One lysine on the target draws three residues of the binder's heavy chain at once: an aspartate offers its backbone, a tyrosine lies against it, and a second aspartate pairs with its charge. The target is a glycoside hydrolase family 95-like protein from an unclassified Paenibacillus, possibly only one domain of it. The binder is an antibody Fv, made of a heavy variable domain (VH) and a light one (VL). Residues are numbered straight along each chain as shown, not by an antibody scheme.

Target: MAVLAEWCLDIPAEMLLQSHVGELHLLPALPKAWADGTVRGLRGRGGYTADLRWAVGKLREAELVTSHAGVCRLRVPHAAKHVVYGQDGAPIETALTDYGSAEFHAQKNMRYRIALL

Starting design: VH: QVQLQESGPGLVKPSETLSLTCTVSGGSMRGALWSWIRQPPGKGLEWIGYINYRGSTNYNPSLKSRVTISVDTAKNQFSLNLNSVTAADTAVYYCARTDIDDDDYDYYVGDLDVWGQGTPVTVSS VL: DIVMTQSPLSLPVTPGEPASMSCRSSQSVKNRYGIHVLDWYLQKPGQSPQLLIYLVVNRASGVSDRFSGSGSGTNFTLKISRVEAEDVGVYYCMQSSQTPATFGPGTKVDIK

The two are predicted to dock like this:
């Protein structure tokens, strides 16, 4: 399992993580040639750092940390079923917005694991 | 908008085969698992098994020797056959859907988001 | 098979007040991806079951935000923040982390 995207000078990081005002879009444009992979340390607006893992062309897991407490709005590929886990390993309720993003309250410097089915 | 409707005889004699059909309307049979679940009178729910549009099945081991689930995509239907029934098979039988990605490596049978109305079946002499 | 238990089996409630019920599994309900595969269903009198909560915490489409799920490991909770008359029925938890998928025995919620 190798991370090719961050070491390939021709591929922009925004294909792996986009941050719009108030929203994180995980793996928005994964290249088809990169069916499996891991990337660490992607930076997003709002003080977020993201690690992503994908397999068979689909996002499987993300880990998010933020430097600012607040509402995290995230979007997963193709509205996939997912669960947000807190640092203690317990699932955290999310609210689905009218625009299809999931919202949860993030605490400063806490790790959150997003697991996808 | 997907709707499920069970049909079949409500009375079956002991030792015979229970046969039920679930008709799917308002959608394709692709992208889903199609389950049978039953509920004996006054009791809880028991998952029987599922089928996908390709005919791939998974059965509750407690019933596996007697159960067959089949699919007819041309009719948008799937069916349950339960052989050698006894009074213990008296129940309301439900069909239900799980939305899935057909390309997934493993199927997830939870998230039963659409259910039929249920059809009561009595096994009696 | 994973055995699911629920408590209480009977839960009298007063409209306007909160309600809580629990579900316990005989072993972990995590699948191979580390996701707890635990759902909640409501069966109102004379009706088919309907999905309330999937994957422990996710409300199904159209389900009131008065319902919330929580839990991890082998212990799970369904809460109703303010009970309404329409909430009467039997609440079932279900695991589908491994075959066979199994339901708990139900918690019957009644007014009073």
């Amino acid at each position: 399992m190798a991370v090719l995207a961050e070491w390939c000078l021709d591929i922009p990081a925004e294909m792996l993580l986009q941050s719009h005002v108030g929203e994180l879009h995980l793996l928005p444009a994964l290249p088809k040639a990169w069916a499996d992979g891991t990337v660490r340390g992607l930076r997003g607006r709002g003080g977020y750092t993201a690690d992503l893992r994908w397999a068979v062309g689909k996002l499987r897991e993300a880990e998010l940390v933020t430097s600012h407490a607040g509402v995290c709005r995230l979007r997963v590929p193709h509205a996939a079923k997912h669960v947000v886990y807190g640092q203690d390993g317990a699932p955290i309720e999310t609210a689905l917005t009218d625009y299809g993003s999931a919202e949860f309250h993030a605490q400063k410097n806490m790790r959150y694991r997003i697991a996808l089915l | 908008q997907v709707q499920l409707q069970e049909s079949g005889p409500g009375l079956v004699k002991p030792s015979e085969t229970l046969s039920l059909t679930c008709t799917v309307s308002g959608g394709s049979m692709r992208g889903a698992l199609w389950s049978w679940i039953r509920q004996p009178p006054g009791k809880g729910l028991e998952w029987i098994g599922y089928i996908n549009y390709r005919g791939s099945t998974n059965y509750n081991p407690s019933l596996k020797s007697r159960v067959t689930i089949s699919v007819d995509t041309a009719k948008n239907q799937f069916s349950l056959n339960l052989n050698s029934v006894t009074a213990a098979d008296t129940a309301v039988y439900y069909c239900a859907r799980t939305d899935i990605d057909d390309d997934d490596y493993d199927y997830y049978v939870g998230d039963l988001d659409v259910w039929g109305q249920g059809t009561p079946v009595t096994v009696s002499s | 098979d994973i055995v699911m238990t629920q408590s209480p089996l009977s839960l009298p409630v007063t409209p306007g007040e909160p309600a809580s019920m629990s579900c316990r599994s005989s072993q972990s309900v995590k699948n191979r991806y580390g996701i707890h595969v635990l759902d909640w269903y409501l069966q109102k009198p004379g009706q088919s079951p309907q999905l309330l909560i999937y994957l422990v915490v996710n409300r199904a489409s159209g389900v009131s935000d008065r319902f919330s799920g929580s839990g991890s490991g082998t212990n799970f909770t369904l809460k109703i923040s303010r009970v309404e008359a329409e909430d009467v029925g039997v609440y079932y938890c279900m695991q589908s982390s491994q075959t066979p998928a199994t339901f708990g025995p139900g918690t019957k919620v009644d007014i009073k």

The lysine is K81 of the target, held by D99, Y108 and D111 of VH. Nearby, VH D101 and D104 form salt bridges with the target's K58. VL covers the less polar ground: I35 sits on A115, L116 and L117, L55 on V83 and L117, and V56 and V57 on the loop around P91. Polar contacts pin its edges, with VL H36 bonded to Y85, VL N58 to the backbone of H82, and VL R59 paired with E93. The backbone of VL G34 bonds to R113.

Every structure here, and every verdict on whether binding rises or falls, is a computer prediction that no experiment has checked.

The first design combines VL G34R + VL H36P. Versus the start, it is probably the weaker binder, by a wide margin. In the start, the backbone of G34 bonds to R113, while H36 bonds to Y85 through both backbone and side chain. The model finds no reliable placement for the variant. Proline restricts the backbone and has no polar side chain, so the Y85 contact may suffer, though the pair of edits cannot be separated. The start remains the current lead.

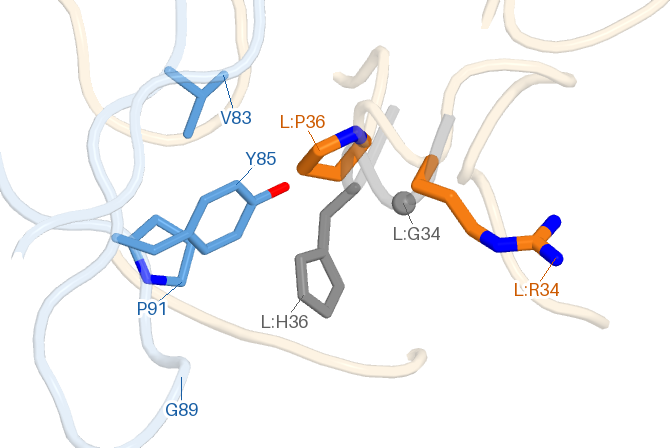
Close-up of VL G34R and VL H36P, with the old side chains gray, the new ones orange and target residues V83, Y85, G89 and P91 blue. In every panel, a dashed line is a polar contact in that particular model; the text follows the consensus of the predictions, so the two can differ.

Next comes VH D103N + VH D104G + VL I35L. It yields a binder that, compared to the current lead, is predicted to grip the target far less firmly. D104 pairs with K58, D103 only grazes that lysine, and I35 rests on A115, L116 and L117. None of these contacts can be confirmed in the variant. Glycine has no charge to offer K58, which may account for part of the loss. The start still leads.

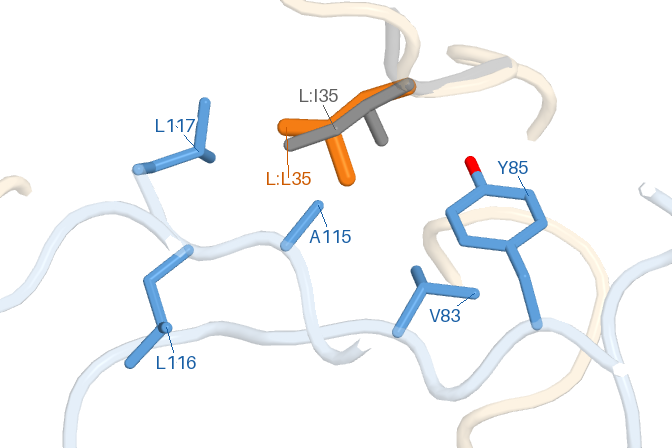
Close-up of VL I35L with target residues V83, Y85, A115, L116 and L117.

The next design carries VH D111W + VL H36E + VL V57Y, and it is predicted to associate with the target much less readily than the current lead. D111 forms a salt bridge with K81, H36 bonds to Y85, and V57 lies along P91, I92 and E93. The variant has no dependable modelled pose. Tryptophan cannot replace the charge facing K81, a likely cost, but three edits share the result. The lead does not change.

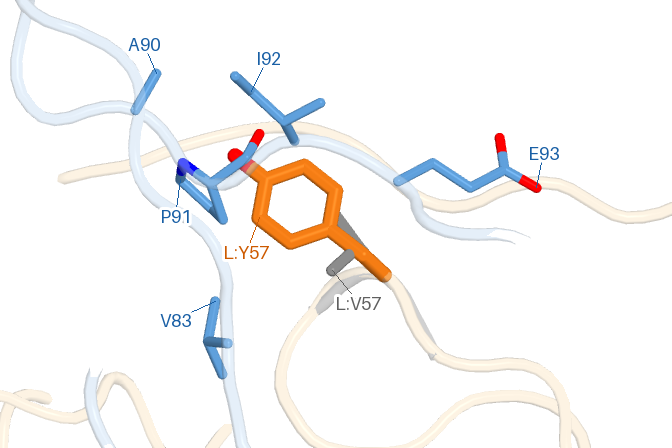
Close-up of VL V57Y, laid onto the earlier design's pose, with target residues V83, A90, P91, I92 and E93.

VH D104K + VL L55V is expected to weaken the complex with the target greatly. The aspartate at 104 balances K58, and L55 covers V83 and L117. Lysine would set a positive charge near a positive charge, a plausible reason for the drop, although the smaller valine at 55 may contribute too. The model cannot settle where the variant sits, and the start is kept.

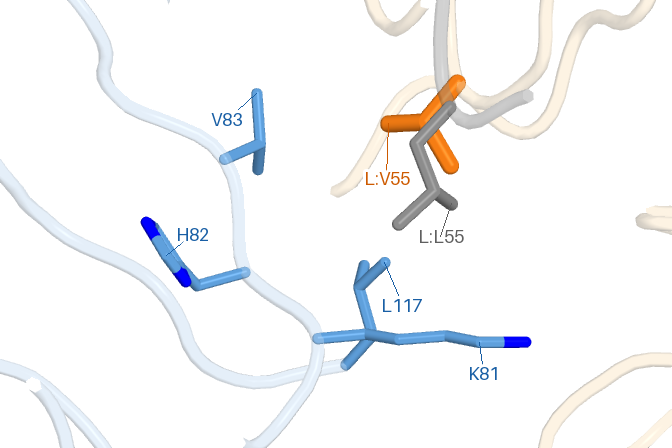
Close-up of VL L55V with target residues K81, H82, V83 and L117.

Bottom line on VH D104S + VH Y108F + VL N58D: much poorer predicted binding. Serine is polar but uncharged, so it cannot keep the salt bridge to K58, which may be part of the trouble. Y108 had lain against K81 and L117, and the side chain of VL N58 had bonded to the backbone of H82. With the variant's placement uncertain, no single edit can be blamed. The start stays in front.

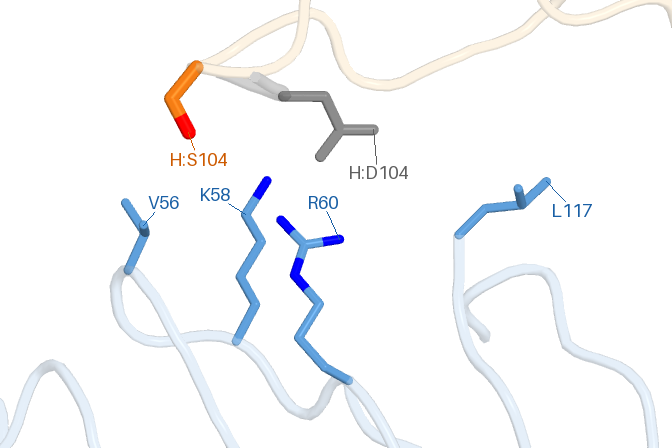
Close-up of VH D104S, laid onto the earlier design's pose, with target residues V56, K58, R60 and L117.

VL L55D + VL V56I + VL V57K changes three neighbors in one loop. Set against the current lead, its predicted binding is judged far worse. L55 had covered V83 and L117, V56 had touched P91, and V57 had spanned P91, I92 and E93. Aspartate probably suits the nonpolar pair V83 and L117 badly. The modelled pose is too unsure to show what the isoleucine and lysine do, and the lead is unchanged.

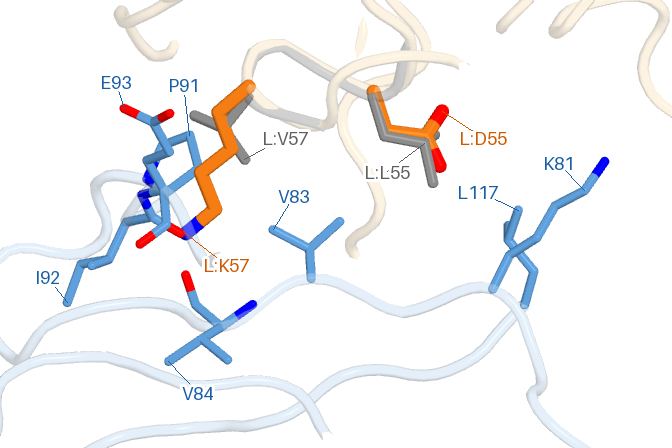
Close-up of VL L55D and VL V57K, laid onto the earlier design's pose, with target residues K81, V83, V84, P91, I92, E93 and L117.

Versus the current lead, the VL L55I + VL R59S variant is probably much the weaker binder. R59 forms a salt bridge with E93, and serine has no charge with which to keep it, a likely part of the loss. Isoleucine is as nonpolar as the leucine it replaces on V83 and L117, so the contacts do not show whether position 55 matters here. The variant cannot be placed with assurance, and the start holds.

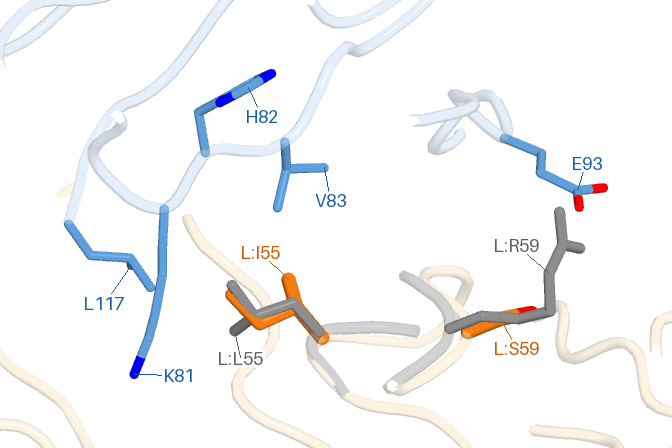
Close-up of VL L55I and VL R59S with target residues K81, H82, V83, E93 and L117.

VH T98H + VL N58D yields a binder that, compared to the current lead, is predicted to grip the target far less firmly. T98 has only a marginal contact with K81, while the side chain of N58 bonds to the backbone of H82. Aspartate swaps a neutral side chain for a charged one, which may disturb that bond. Without a trustworthy pose, the histidine's share stays unknown. The start is retained.

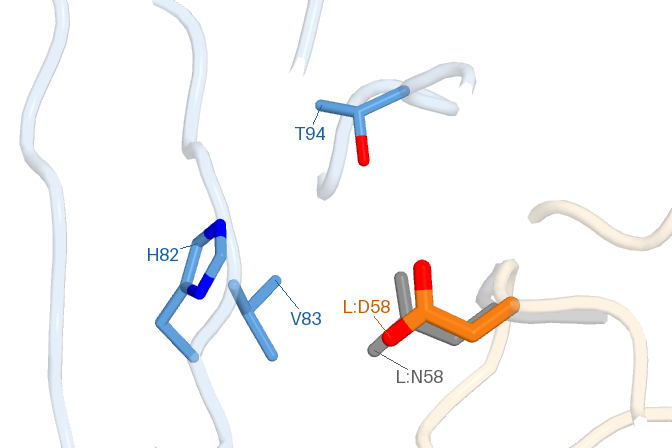
Close-up of VL N58D, laid onto the earlier design's pose, with target residues H82, V83 and T94.

VL G34R + VL V37L is predicted to associate with the target more readily than the current lead, a plain gain. R34 keeps the backbone bond to R113 and adds a salt bridge with E61, while lying against R113 despite the like charges. L37 now touches L117, where V37 had no steady contact. L55 loses its hold on V83 and L117. The new charge pair with E61 plausibly outweighs that loss, though L37 may help. Both edits are carried forward in the new lead.

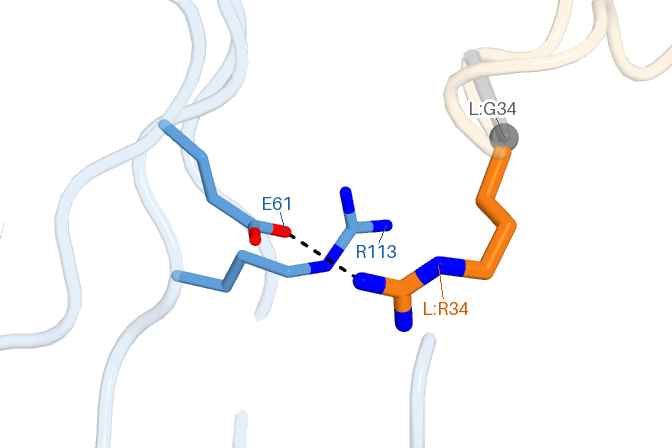
Close-up of VL G34R with target residues E61 and R113.

VH Y108W + VL I35E is expected to weaken the complex greatly against this new lead. There, Y108 packs on L117, and I35 on A115 and L117. Glutamate brings a charge to a nonpolar patch, a likely source of harm. Tryptophan is still aromatic but larger, and its part cannot be isolated because the variant has no firm pose. The lead stands.

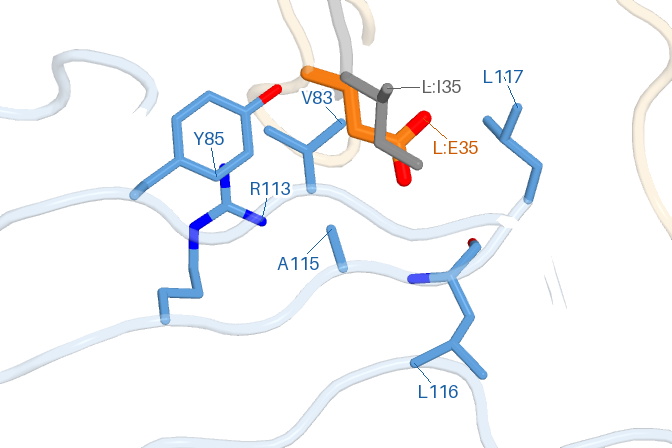
Close-up of VL I35E with target residues V83, Y85, R113, A115, L116 and L117.

Bottom line on VH S56T + VL R34G + VL H36P: poorer predicted binding, by a plain margin. Here the model does show contacts. Returning to glycine gives up the salt bridge with E61 and the contacts with R113, though G34's backbone now bonds to Y85. P36 loses both of H36's bonds to Y85 and merely grazes it. L55 gains K81, H82 and V83, while V56 leaves P91 and S72 leaves A90. Losing the E61 charge pair and the Y85 bonds probably costs more than L55 returns. VH position 56 has no steady contact either way. The edits are dropped.

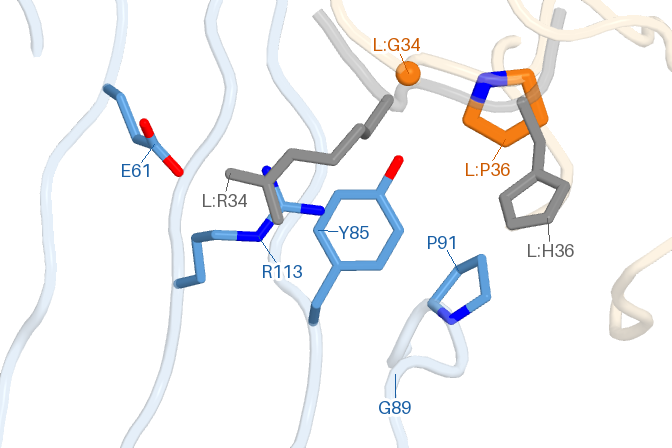
Close-up of VL R34G and VL H36P with target residues E61, Y85, G89, P91 and R113.

The next design is VH D106E + VL K30L + VL Y33R. Set against the current lead, its predicted binding is judged plainly better. Y33 had a backbone bond to R113. R33 instead uses its side chain to bond to the backbone of L116 and packs on L117, although it also sits near the like-charged R60. These new contacts may explain the gain, but E106 and L30 touch nothing steadily, so their effects remain open. All three edits join the lead.

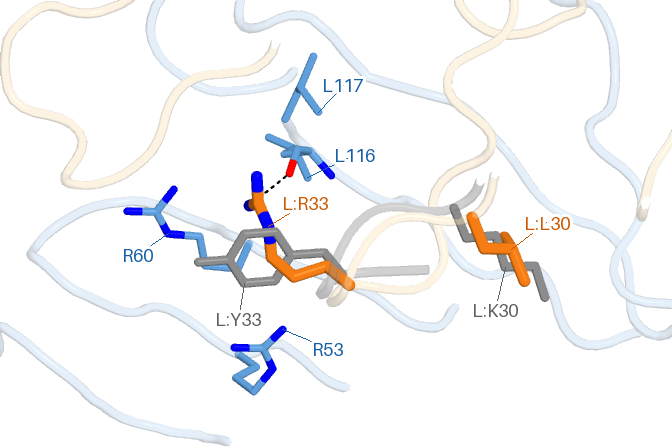
Close-up of VL Y33R and VL K30L with target residues R53, R60, L116 and L117.

Versus the current lead, the VH Y105P + VL R32S variant is probably an equally good binder. Y105 packs on V56, whereas P105 has only slight contact with R60. VL R33 moves from L117 to lie against R60, and I35 gains V83. That gain may offset the lost tyrosine contact. Position 32 of VL has no steady contact before or after. With no clear advantage, the edits are not adopted.

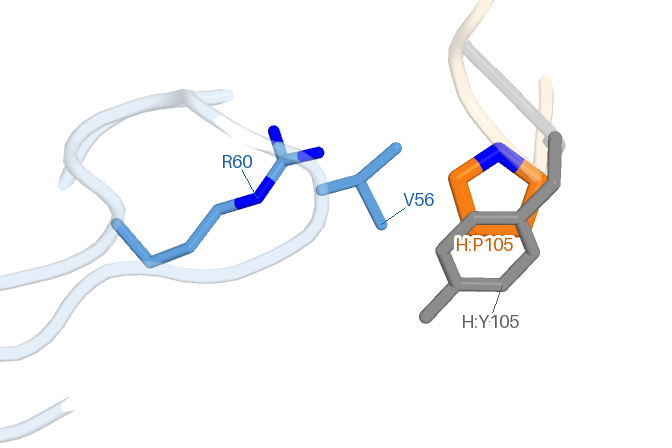
Close-up of VH Y105P with target residues V56 and R60.

VL H36L + VL L38F + VL T99I yields a binder predicted to grip the target just as firmly as the current lead. L36 keeps the backbone bond to Y85, loses the side-chain bond, and packs on P91 as well as Y85. The added nonpolar contact may repay the lost bond. Elsewhere, VH D101 pairs with R60, D103 reaches V56 and Y108 returns to L117, while VL R33 leaves R60 and L117. Positions 38 and 99 make no steady contact. The lead is unchanged.

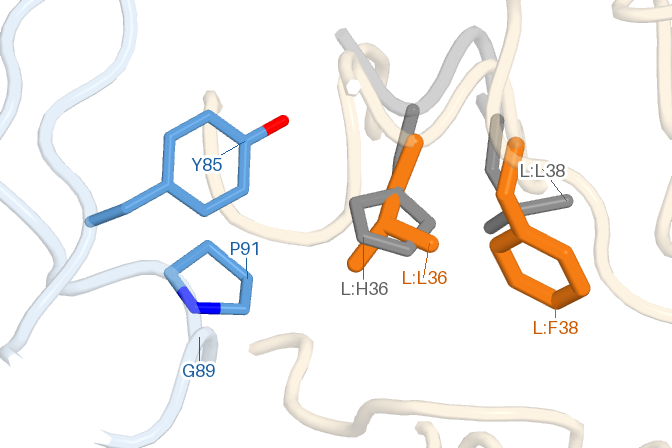
Close-up of VL H36L and VL L38F with target residues Y85, G89 and P91.

VH N58D + VL H36L is predicted to associate with the target as readily as the current lead. L36 again trades its side-chain bond to Y85 for contact with P91, a swap that seems roughly neutral. VH position 58 has no steady contact with either residue. VH Y108 gains L117, and VL R33 bonds to the backbone of R60 and nears R53, but leaves L117; V57 loses I92. The lead is kept.

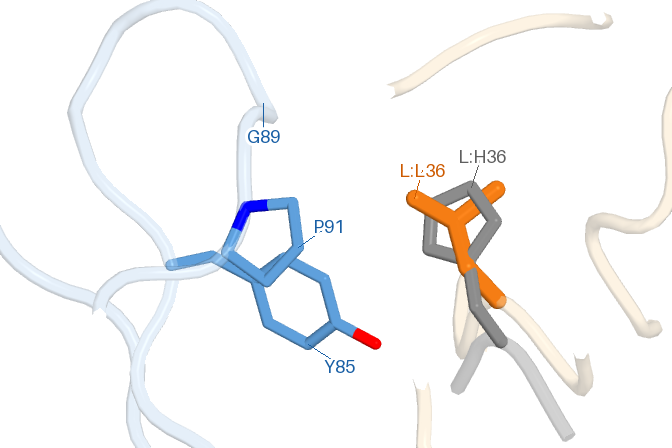
Close-up of VL H36L with target residues Y85, G89 and P91.

VH M29L + VL H36L + VL A60G is expected to leave the strength of the complex unchanged. L36 makes the same trade at Y85 and P91, and the same shifts appear at VH Y108, VL R33 and VL V57. Neither VH position 29 nor VL position 60 touches the target steadily, which fits a neutral result. These edits are also set aside.

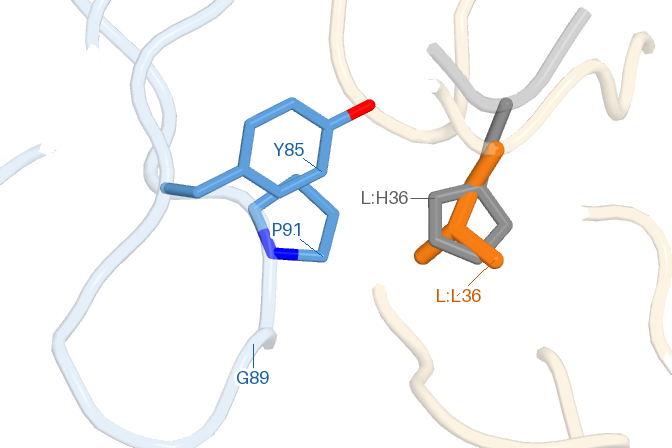
Close-up of VL H36L in the design with VH M29L and VL A60G, with target residues Y85, G89 and P91.

The overall best is therefore the start plus VL G34R + VL V37L + VH D106E + VL K30L + VL Y33R. It is predicted to bind far better than the start, with moderate confidence in its modelled interface.

Final design: VH: QVQLQESGPGLVKPSETLSLTCTVSGGSMRGALWSWIRQPPGKGLEWIGYINYRGSTNYNPSLKSRVTISVDTAKNQFSLNLNSVTAADTAVYYCARTDIDDDDYEYYVGDLDVWGQGTPVTVSS VL: DIVMTQSPLSLPVTPGEPASMSCRSSQSVLNRRRIHLLDWYLQKPGQSPQLLIYLVVNRASGVSDRFSGSGSGTNFTLKISRVEAEDVGVYYCMQSSQTPATFGPGTKVDIK

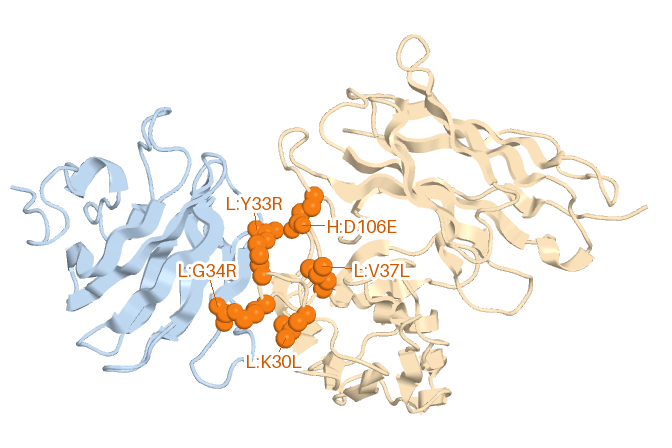
The whole final complex, with the target pale blue, the binder pale orange and the side chains that differ from the start shown as orange spheres.

What this target wants, so far as the predictions favor anything, is acidic side chains from VH and a mostly nonpolar surface from VL, edged with well-placed charges. At VH D104, facing K58 and, in the final model, R60, glycine, lysine and serine all appear in designs that fare much worse. Keeping the aspartate is the safer choice, as it is for D111 opposite K81, though none of these edits was tried alone.

On VL, positions 35 and 55 favor their original nonpolar residues near V83, A115 and L117. Charged replacements look especially unsuitable, but even the nonpolar swaps occur only in losing groups, so similar character is no guarantee. V57 beside P91, N58 at the backbone of H82 and R59 opposite E93 are also best left alone on this evidence.

Arginine at VL 34 is favored where it can pair with E61, and arginine at 33 where it can reach L116 and L117, even with target arginines nearby. Each arrived with other edits, so the credit is shared. VL 36 appears to need its backbone bond to Y85: histidine and leucine both keep it and come out level, while both designs with proline lose. The predictions favor avoiding proline there, uncharged or basic residues at VH 104, and acids on the nonpolar patch.